The target is the bacterial anaerobic ribonucleoside-triphosphate reductase-activating protein.

Target sequence: MELRIAGIISESVVDGPGYRFVVFAQGCRHACPGCHNPHTWDPAGGTAVRAEELLEQIKAARMLKGITITGGEPFLQPAPLAWLAREVKKLGLDVVTYSGYTWEDLLAMSQKKKDVKELLLGSDYLVDGPFILAEKDLELAFRGSSNQRILDVPQSLQTGRPVKAYFS

Starting binder sequence: NQIEEQLATMPSDEERLRYLRLALRQTSERARAWEEALRTGRYPAGYAEYEIERARYLYRAAREAYERVRRRMGQ

The predicted pose of the binder on its target:
């Protein structure tokens, strides 16, 4: 399955809990409040890779707690990322997914788009919400602004409501 | 901050130093990458400036923790 990425980090310690394999998805269409230039990131940019090749790199890595799916907007490419997330979870690794969409947006999208639902189902944690400059807080763990939430995705799907989580 | 939260999960000061060396390198690299992005104008300036500021904040937190753990281990 083809995926466009801005890059990877094979062993990050700053993009989620523990040691993470990080996938930076290419492309973004969010108009972030407080952004002086509300332009989208080029979805045709970056590098095309096979999701299967990323999986092989993840299998070869040692000491990973999981993967982090971030970058532009992962939910613009939900099909290959959902496949990757499912395969990674079979390895006993967790999945943290970042999105500029809110939980509420993604839940609504998932009712119309099967691939969006599959990426949510493949995610253990979701960090939701756009970066909002006016709500910036440097002391927040794993988030940029106070509007963003760390959510337990299985619990949030079970209850239908956003259930907050903590990584540590 | 997230540096301190992650350190609290580790079983030894040896593992804390390994983590902190990686954190120092990775936050420094992140700051330089966003400084270049700011210079080229490829991204909105406010967003790039925020990313630089956050990377530098995490670098300082990791540096302070690194020095603390090193002193504890060296007595």
């Amino acid at each position: 399955m083809e995926l466009r990425i801005a890059g990877i980090i094979s062993e990050s310690v700053v993009d989620g809990p523990g040691y993470r394999f990080v996938v930076f998805a290419q492309g973004c269409r969010h108009a972030c409040p407080g952004c002086h230039n509300p332009h989208t990131w080029d979805p045709a940019g970056g590098t095309a890779v096979r999701a299967e090749e990323l999986l092989e790199q993840i299998k070869a890595a040692r000491m990973l707690k999981g993967i982090t799916i971030t970058g532009g907007e992962p939910f613009l490419q939900p099909a290959p990322l959902a496949w990757l997330a499912r395969e990674v979870k079979k390895l006993g690794l967790d999945v943290v997914t970042y999105s500029g969409y809110t939980w509420e947006d993604l839940l609504a999208m998932s009712q119309k788009k099967k691939d969006v639902k599959e990426l949510l189902l493949g995610s253990d944690y979701l960090v939701d919400g756009p970066f909002i400059l006016a709500e910036k807080d440097l002391e927040l763990a794993f988030r940029g602004s106070s509007n963003q939430r760390i959510l337990d995705v299985p619990q949030s799907l079970q209850t239908g409501r956003p259930v907050k989580a903590y990584f540590s | 901050n997230q540096i301190e939260e992650q350190l609290a999960t580790m079983p030894s000061d040896e593992e804390r130093l390994r983590y902190l060396r990686l954190a120092l390198r990775q936050t420094s690299e992140r700051a330089r990458a966003w400084e270049e992005a700011l210079r080229t104008g490829r991204y909105p300036a406010g967003y790039a400036e925020y990313e630089i500021e956050r990377a530098r904040y995490l670098y300082r937190a990791a540096r302070e923790a690194y020095e603390r753990v090193r002193r504890r281990m060296g007595q």

All structures and binding effects described here, however believable, are computed rather than measured.

## Step 1: Gln6 and Tyr57

What does Q6L/Y57R do to the starting binder, our first working design? The predicted effect is strongly negative. Gln6, in helix 1, lies against target Pro17 and Phe142 and hydrogen-bonds to the target's Gly18 backbone, which a leucine side chain cannot do. Tyr57, in helix 3, rests on target Leu138. The variant has no reliable modelled placement, so the cause stays uncertain.

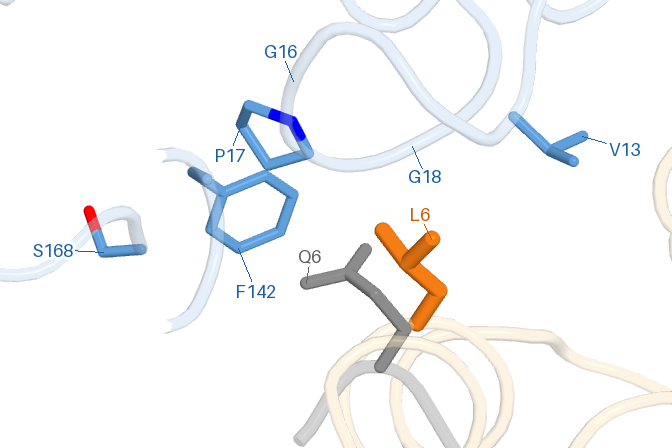
Q6L near target Pro17, Gly18 and Phe142, with the old side chain gray, the new one orange and target residues blue. Here and below, any dashes link polar atoms that lie close in one sampled model; the text counts only contacts that most of the models share.

## Step 2: Tyr50 and Glu53

How does Y50H/E53Y, in helix 3, fare? It is predicted to bind worse. The smaller His50 keeps tyrosine's contacts with target Phe131 and Lys136 but misses Gly144. Uncharged Tyr53 still meets target Leu138 but gives up the salt bridge to Lys136. Either loss could contribute.

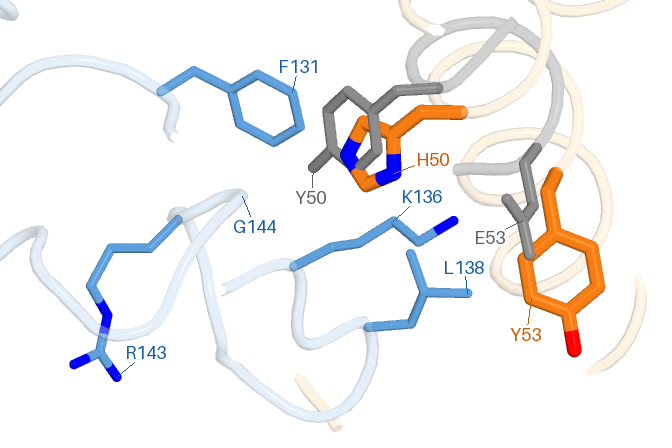
Y50H/E53Y beside target Phe131, Lys136, Leu138 and Gly144.

## Step 3: Tyr43 and Tyr57

What follows from Y43W/Y57I? The pair is predicted to be very damaging. The binder's loop residue Tyr43 leans on target Trp41, whereas tryptophan only grazes Thr40, and neighbouring Pro44 loses target Cys35. Ile57 retains target Leu138, so the disturbed loop is the likelier cause.

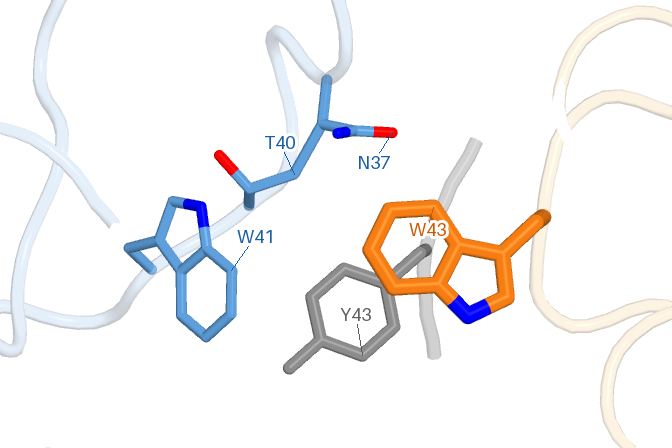
Y43W near target Asn37, Thr40 and Trp41.

## Step 4: Gln2 and Tyr43

Where does Q2D/Y43V leave the binder? It is predicted to bind worse. In helix 1, the shorter Asp2 preserves glutamine's hydrogen bond to the target backbone at Phe142 but not at Val14. Val43, perhaps too small, finds no lasting partner. New backbone bonds from binder Gln6 apparently fail to compensate.

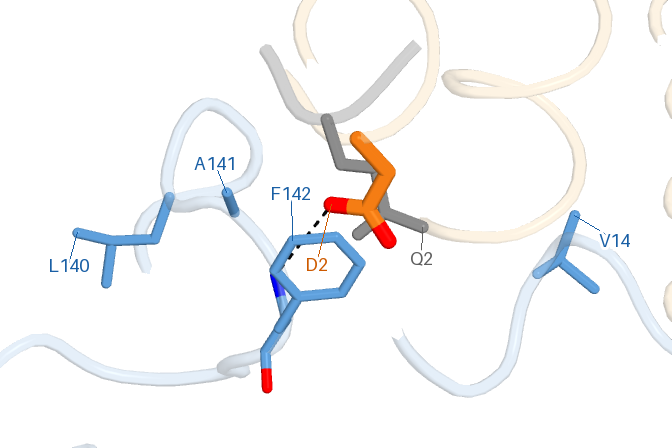
Q2D beside target Val14, Ala141 and Phe142.

## Step 5: Arg30 and Arg54

What is the effect of R30Q/R54I? The prediction is sharply negative. Arg30, in helix 2, forms a salt bridge with target Asp15. Arg54, in helix 3, hydrogen-bonds to the target backbone at Leu138, Leu140 and Arg143. Isoleucine has no side-chain donor for that job, a plausible explanation, although the variant cannot be placed with confidence.

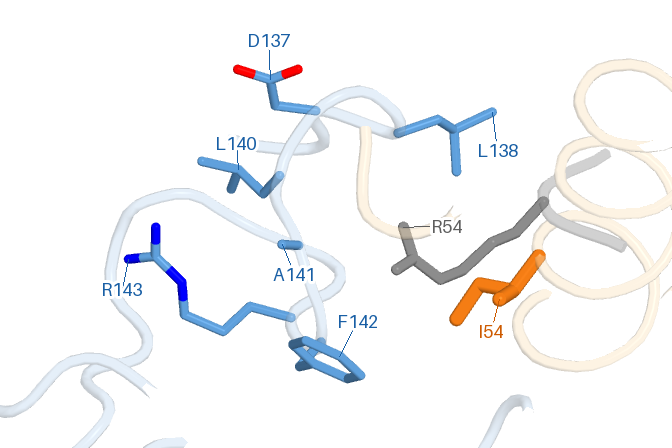
R54I near target Leu138, Leu140 and Arg143.

## Step 6: Leu22 and Ala23

How does helix 2 take L22F/A23K? The variant is predicted to bind far worse. Leu22 sits against target Val13 and Tyr19, while Ala23 skims Val13 and Val14. Larger side chains may crowd this surface, but without a dependable modelled complex that remains a guess.

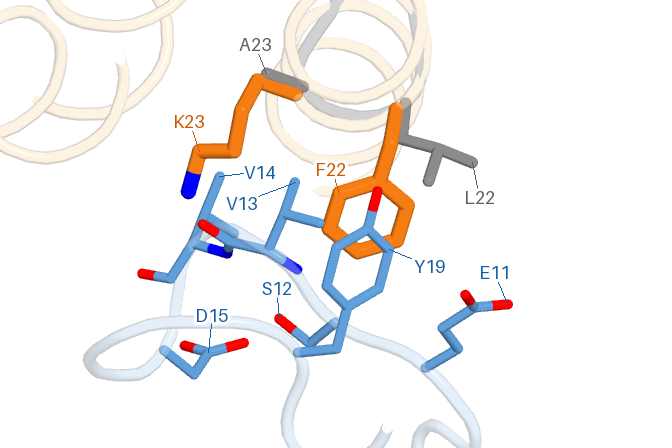
L22F/A23K laid onto the earlier design's pose, near target Val13, Val14 and Tyr19.

## Step 7: Asn1 and Arg18

What comes of N1R/R18I? The predicted effect is negative. Residue 1 merely brushes target Glu139, before and after. In helix 2, Arg18 lightly touches target Tyr19 and Met63, and isoleucine reaches only Tyr19. Binder Arg54 also loses its bond to target Leu140, but these differences explain little.

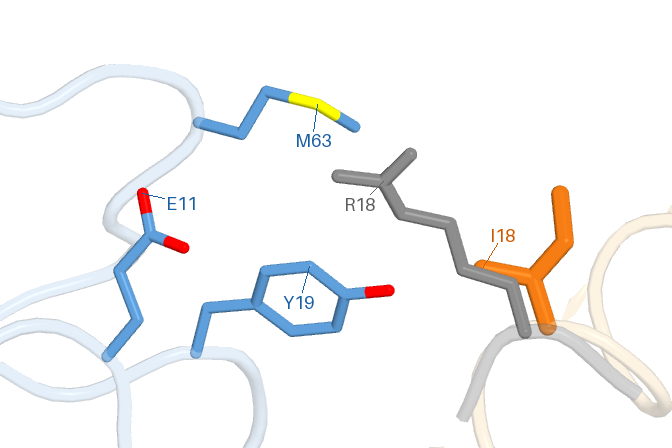
R18I near target Glu11, Tyr19 and Met63.

## Step 8: Tyr50 and Arg54

What happens with Y50F/R54K? It is predicted to bind better and becomes the working design. Phe50 keeps target Phe131, Lys136 and Gly144 and adds Leu138, suggesting that a purely nonpolar ring suits this patch. Lysine is also a long, positive donor, and it preserves arginine's bonds to the target backbone. The two contributions cannot be separated.

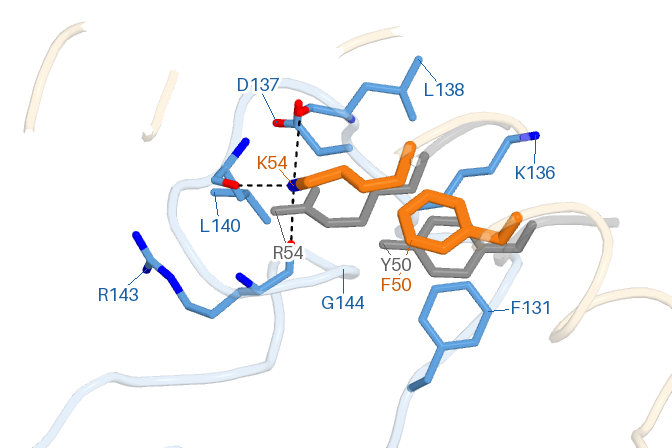
Y50F/R54K among target Phe131, Lys136, Leu138, Leu140, Arg143 and Gly144.

## Step 9: Gln26 and Lys54

How does Q26M/K54Y compare? It is predicted to be highly damaging. Gln26, in helix 2, hydrogen-bonds to the target backbone at Glu11 and Val13, while methionine offers only packing against Ser12 and Val13. Tyr54 bonds to the target backbone at Leu140 and Phe142 but loses the bonds to Leu138 and Arg143. Both mutations probably leave backbone groups poorly satisfied.

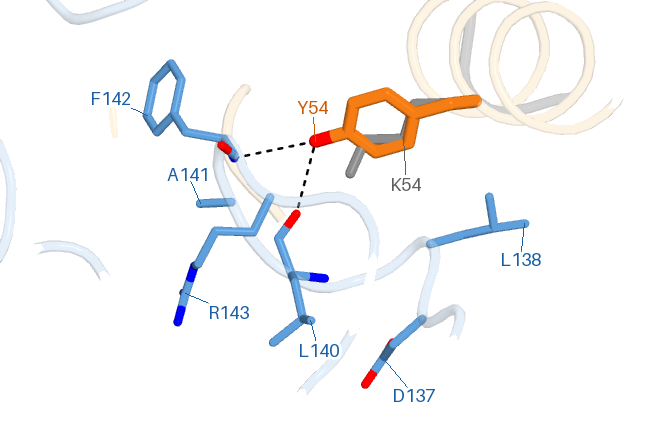
K54Y beside target Leu138, Leu140, Phe142 and Arg143.

## Step 10: Phe50 and Tyr57

What does F50V/Y57K bring? Predicted binding is much worse. Valine keeps only target Lys136 from the patch that Phe50 covers, and binder Lys54 loses its bonds to the target backbone. Lys57 gains a salt bridge to target Glu139, apparently too little in return. The ring at 50 may help seat helix 3.

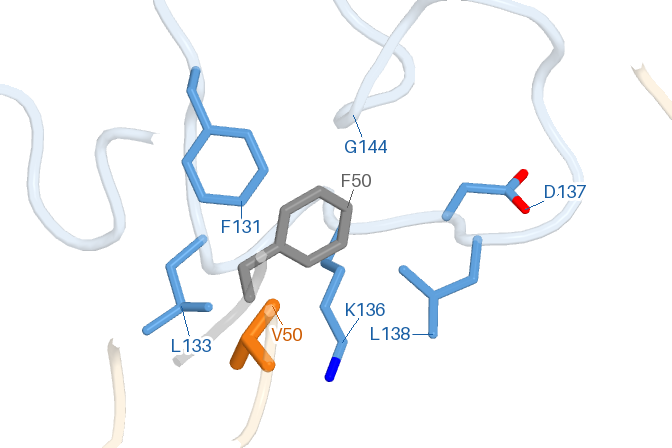
F50V near target Phe131, Lys136, Leu138 and Gly144.

## Step 11: Gln2 and Arg18

Which way does Q2K/R18Y move the prediction? Steeply in the negative direction. Lys2 abandons target Val14 and Phe142 and bonds to the Leu140 backbone, while binder Lys54 loses its bonds to Leu138 and Leu140. The lysines may be competing. Tyr18 gains a hydrogen bond to target Glu11, which seems insufficient.

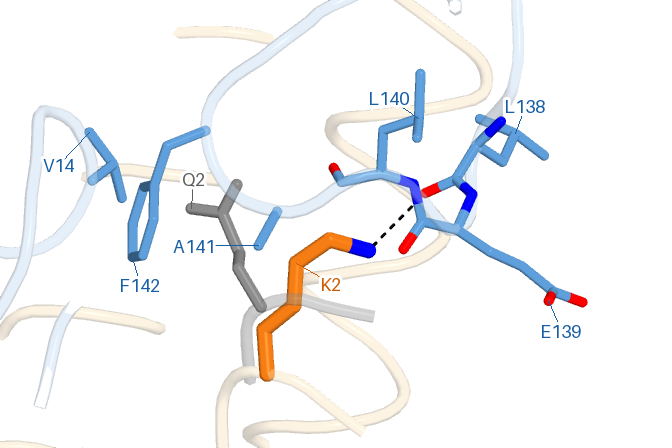
Q2K near target Val14, Leu140, Ala141 and Phe142.

## Step 12: Leu22 and Tyr47

And what of L22E/Y47F? The pair is predicted to be tolerated, with no clear gain, so the working design stays. Glu22 retains target Val13 but loses Tyr19. In helix 3, Phe47 meets target Phe131 just as tyrosine does, suggesting that the hydroxyl is dispensable.

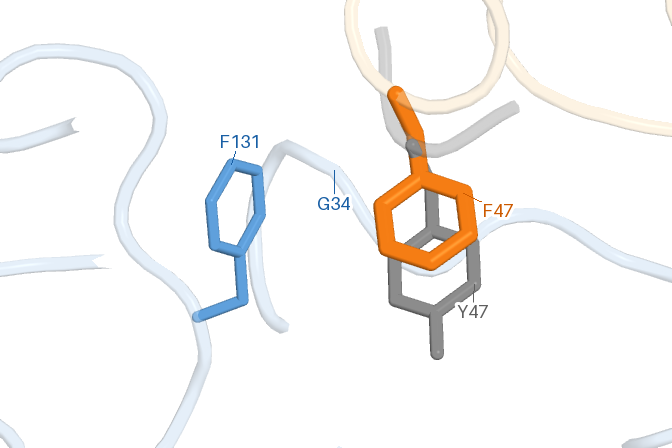
Y47F beside target Gly34 and Phe131.

## Step 13: Arg42 and Gly46

What does R42K/G46A amount to? The predicted effect is neutral, and neither mutation is kept. Binder loop residue 42 bonds to target Thr40 through its own backbone, which lysine leaves intact. Ala46, in helix 3, remains as marginal to target Leu133 as glycine.

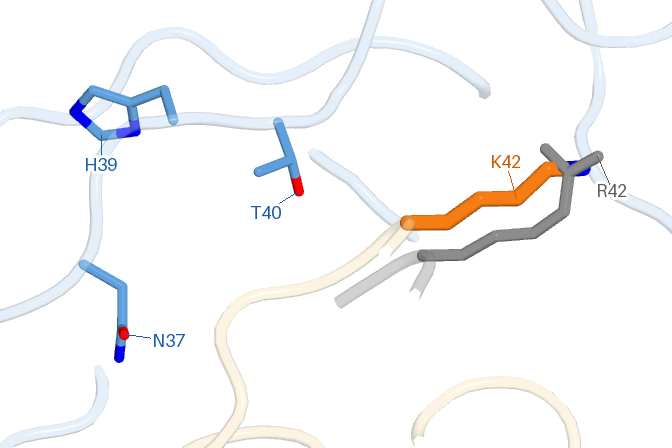
R42K near target Asn37, His39 and Thr40.

## Step 14: Glu15 and Arg30

How does E15D/R30L, in helix 2, turn out? It is predicted to be advantageous, and both mutations join the working design. Binder residue 15 goes from no stable contact to grazing target Tyr19. Leu30 surrenders the salt bridge to target Asp15 without a steady replacement, and binder Glu53 loses its bridge to target Lys136.

Meanwhile, binder Leu22 gains target Glu11, and the backbone of binder Tyr19 bonds to target Tyr19. Helix 2 may settle better, though the contacts do not clearly account for the gain.

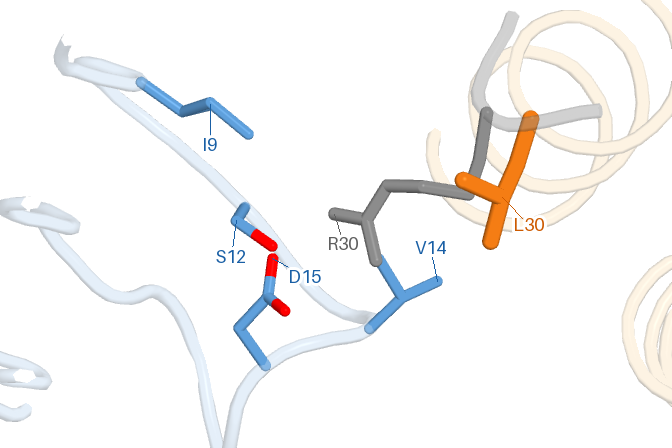
R30L near target Ser12, Val14 and Asp15.

## Step 15: Gln26 and Tyr43

What results from Q26N/Y43M? It is predicted to bind far worse. Asn26 keeps the backbone bonds to target Glu11 and Val13, and residue 43 moves from target Pro38 to Trp41. Binder Tyr19, Tyr47 and Phe50 each lose a contact, although others appear elsewhere. The shorter amide may pull the binder out of position.

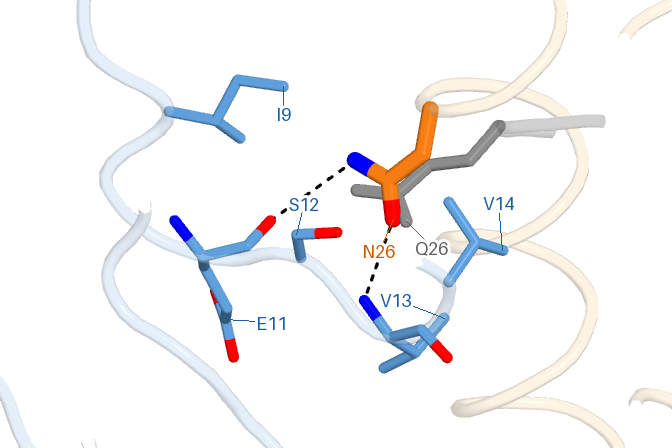
Q26N beside target Glu11, Ser12, Val13 and Val14.

## Step 16: Trp34 and Tyr43

How does W34A/Y43M perform? The predicted effect is positive, and it becomes the working design. Trp34, in helix 2, rests on target His36, which alanine hardly reaches. Met43 now lies against target Gly34 and His36, and binder Lys54 regains its bond to target Leu138. Removing the bulky ring may make room for methionine. Since Y43M also features in step 15, its value may depend on its companion mutation.

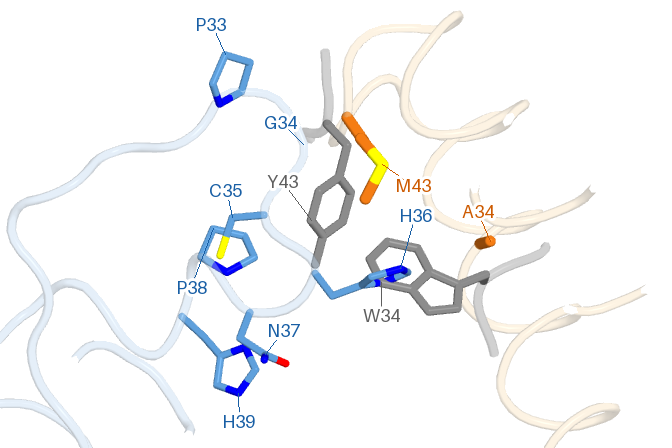
W34A/Y43M near target Gly34, His36 and Pro38.

## What the predictions favor

The best design overall combines E15D/R30L/W34A/Y43M/Y50F/R54K. It is predicted to bind far better than the start, with a confidently modelled interface.

Final sequence: NQIEEQLATMPSDEDRLRYLRLALRQTSELARAAEEALRTGRMPAGYAEFEIEKARYLYRAAREAYERVRRRMGQ

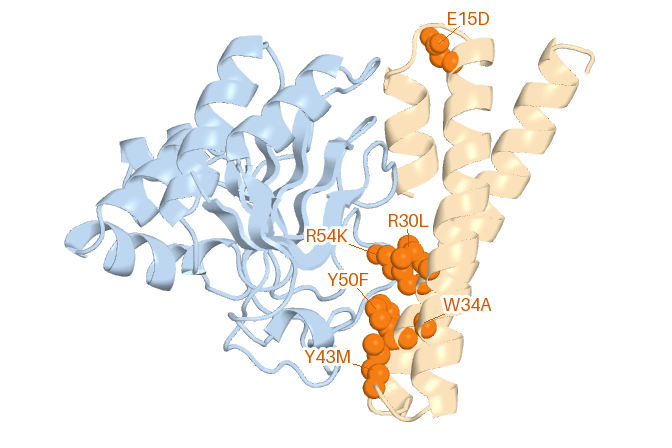
The final complex, with the target pale blue, the binder pale orange and side chains that differ from the start as orange spheres.

Because mutations come in pairs, preferences at single positions are inferences. The predictions favor hydrogen bonding to the target's exposed loop backbone: glutamine at binder positions 2, 6 and 26, and a long, positive donor such as lysine at 54.

They also favor nonpolar cover, with Phe50 over target Phe131 and Leu138, an aromatic ring at 47, and Tyr57 on target Leu138. Leu30 ends up against target Val14, and flexible Met43, paired with small Ala34, fits beside target Gly34 and His36.

Salt bridges to target Asp15 and Lys136 appear expendable. The changes to avoid, judging by the predictions, are shrinking the ring at 50, replacing the glutamines, putting isoleucine or tyrosine at 54, and enlarging 22 and 23 together.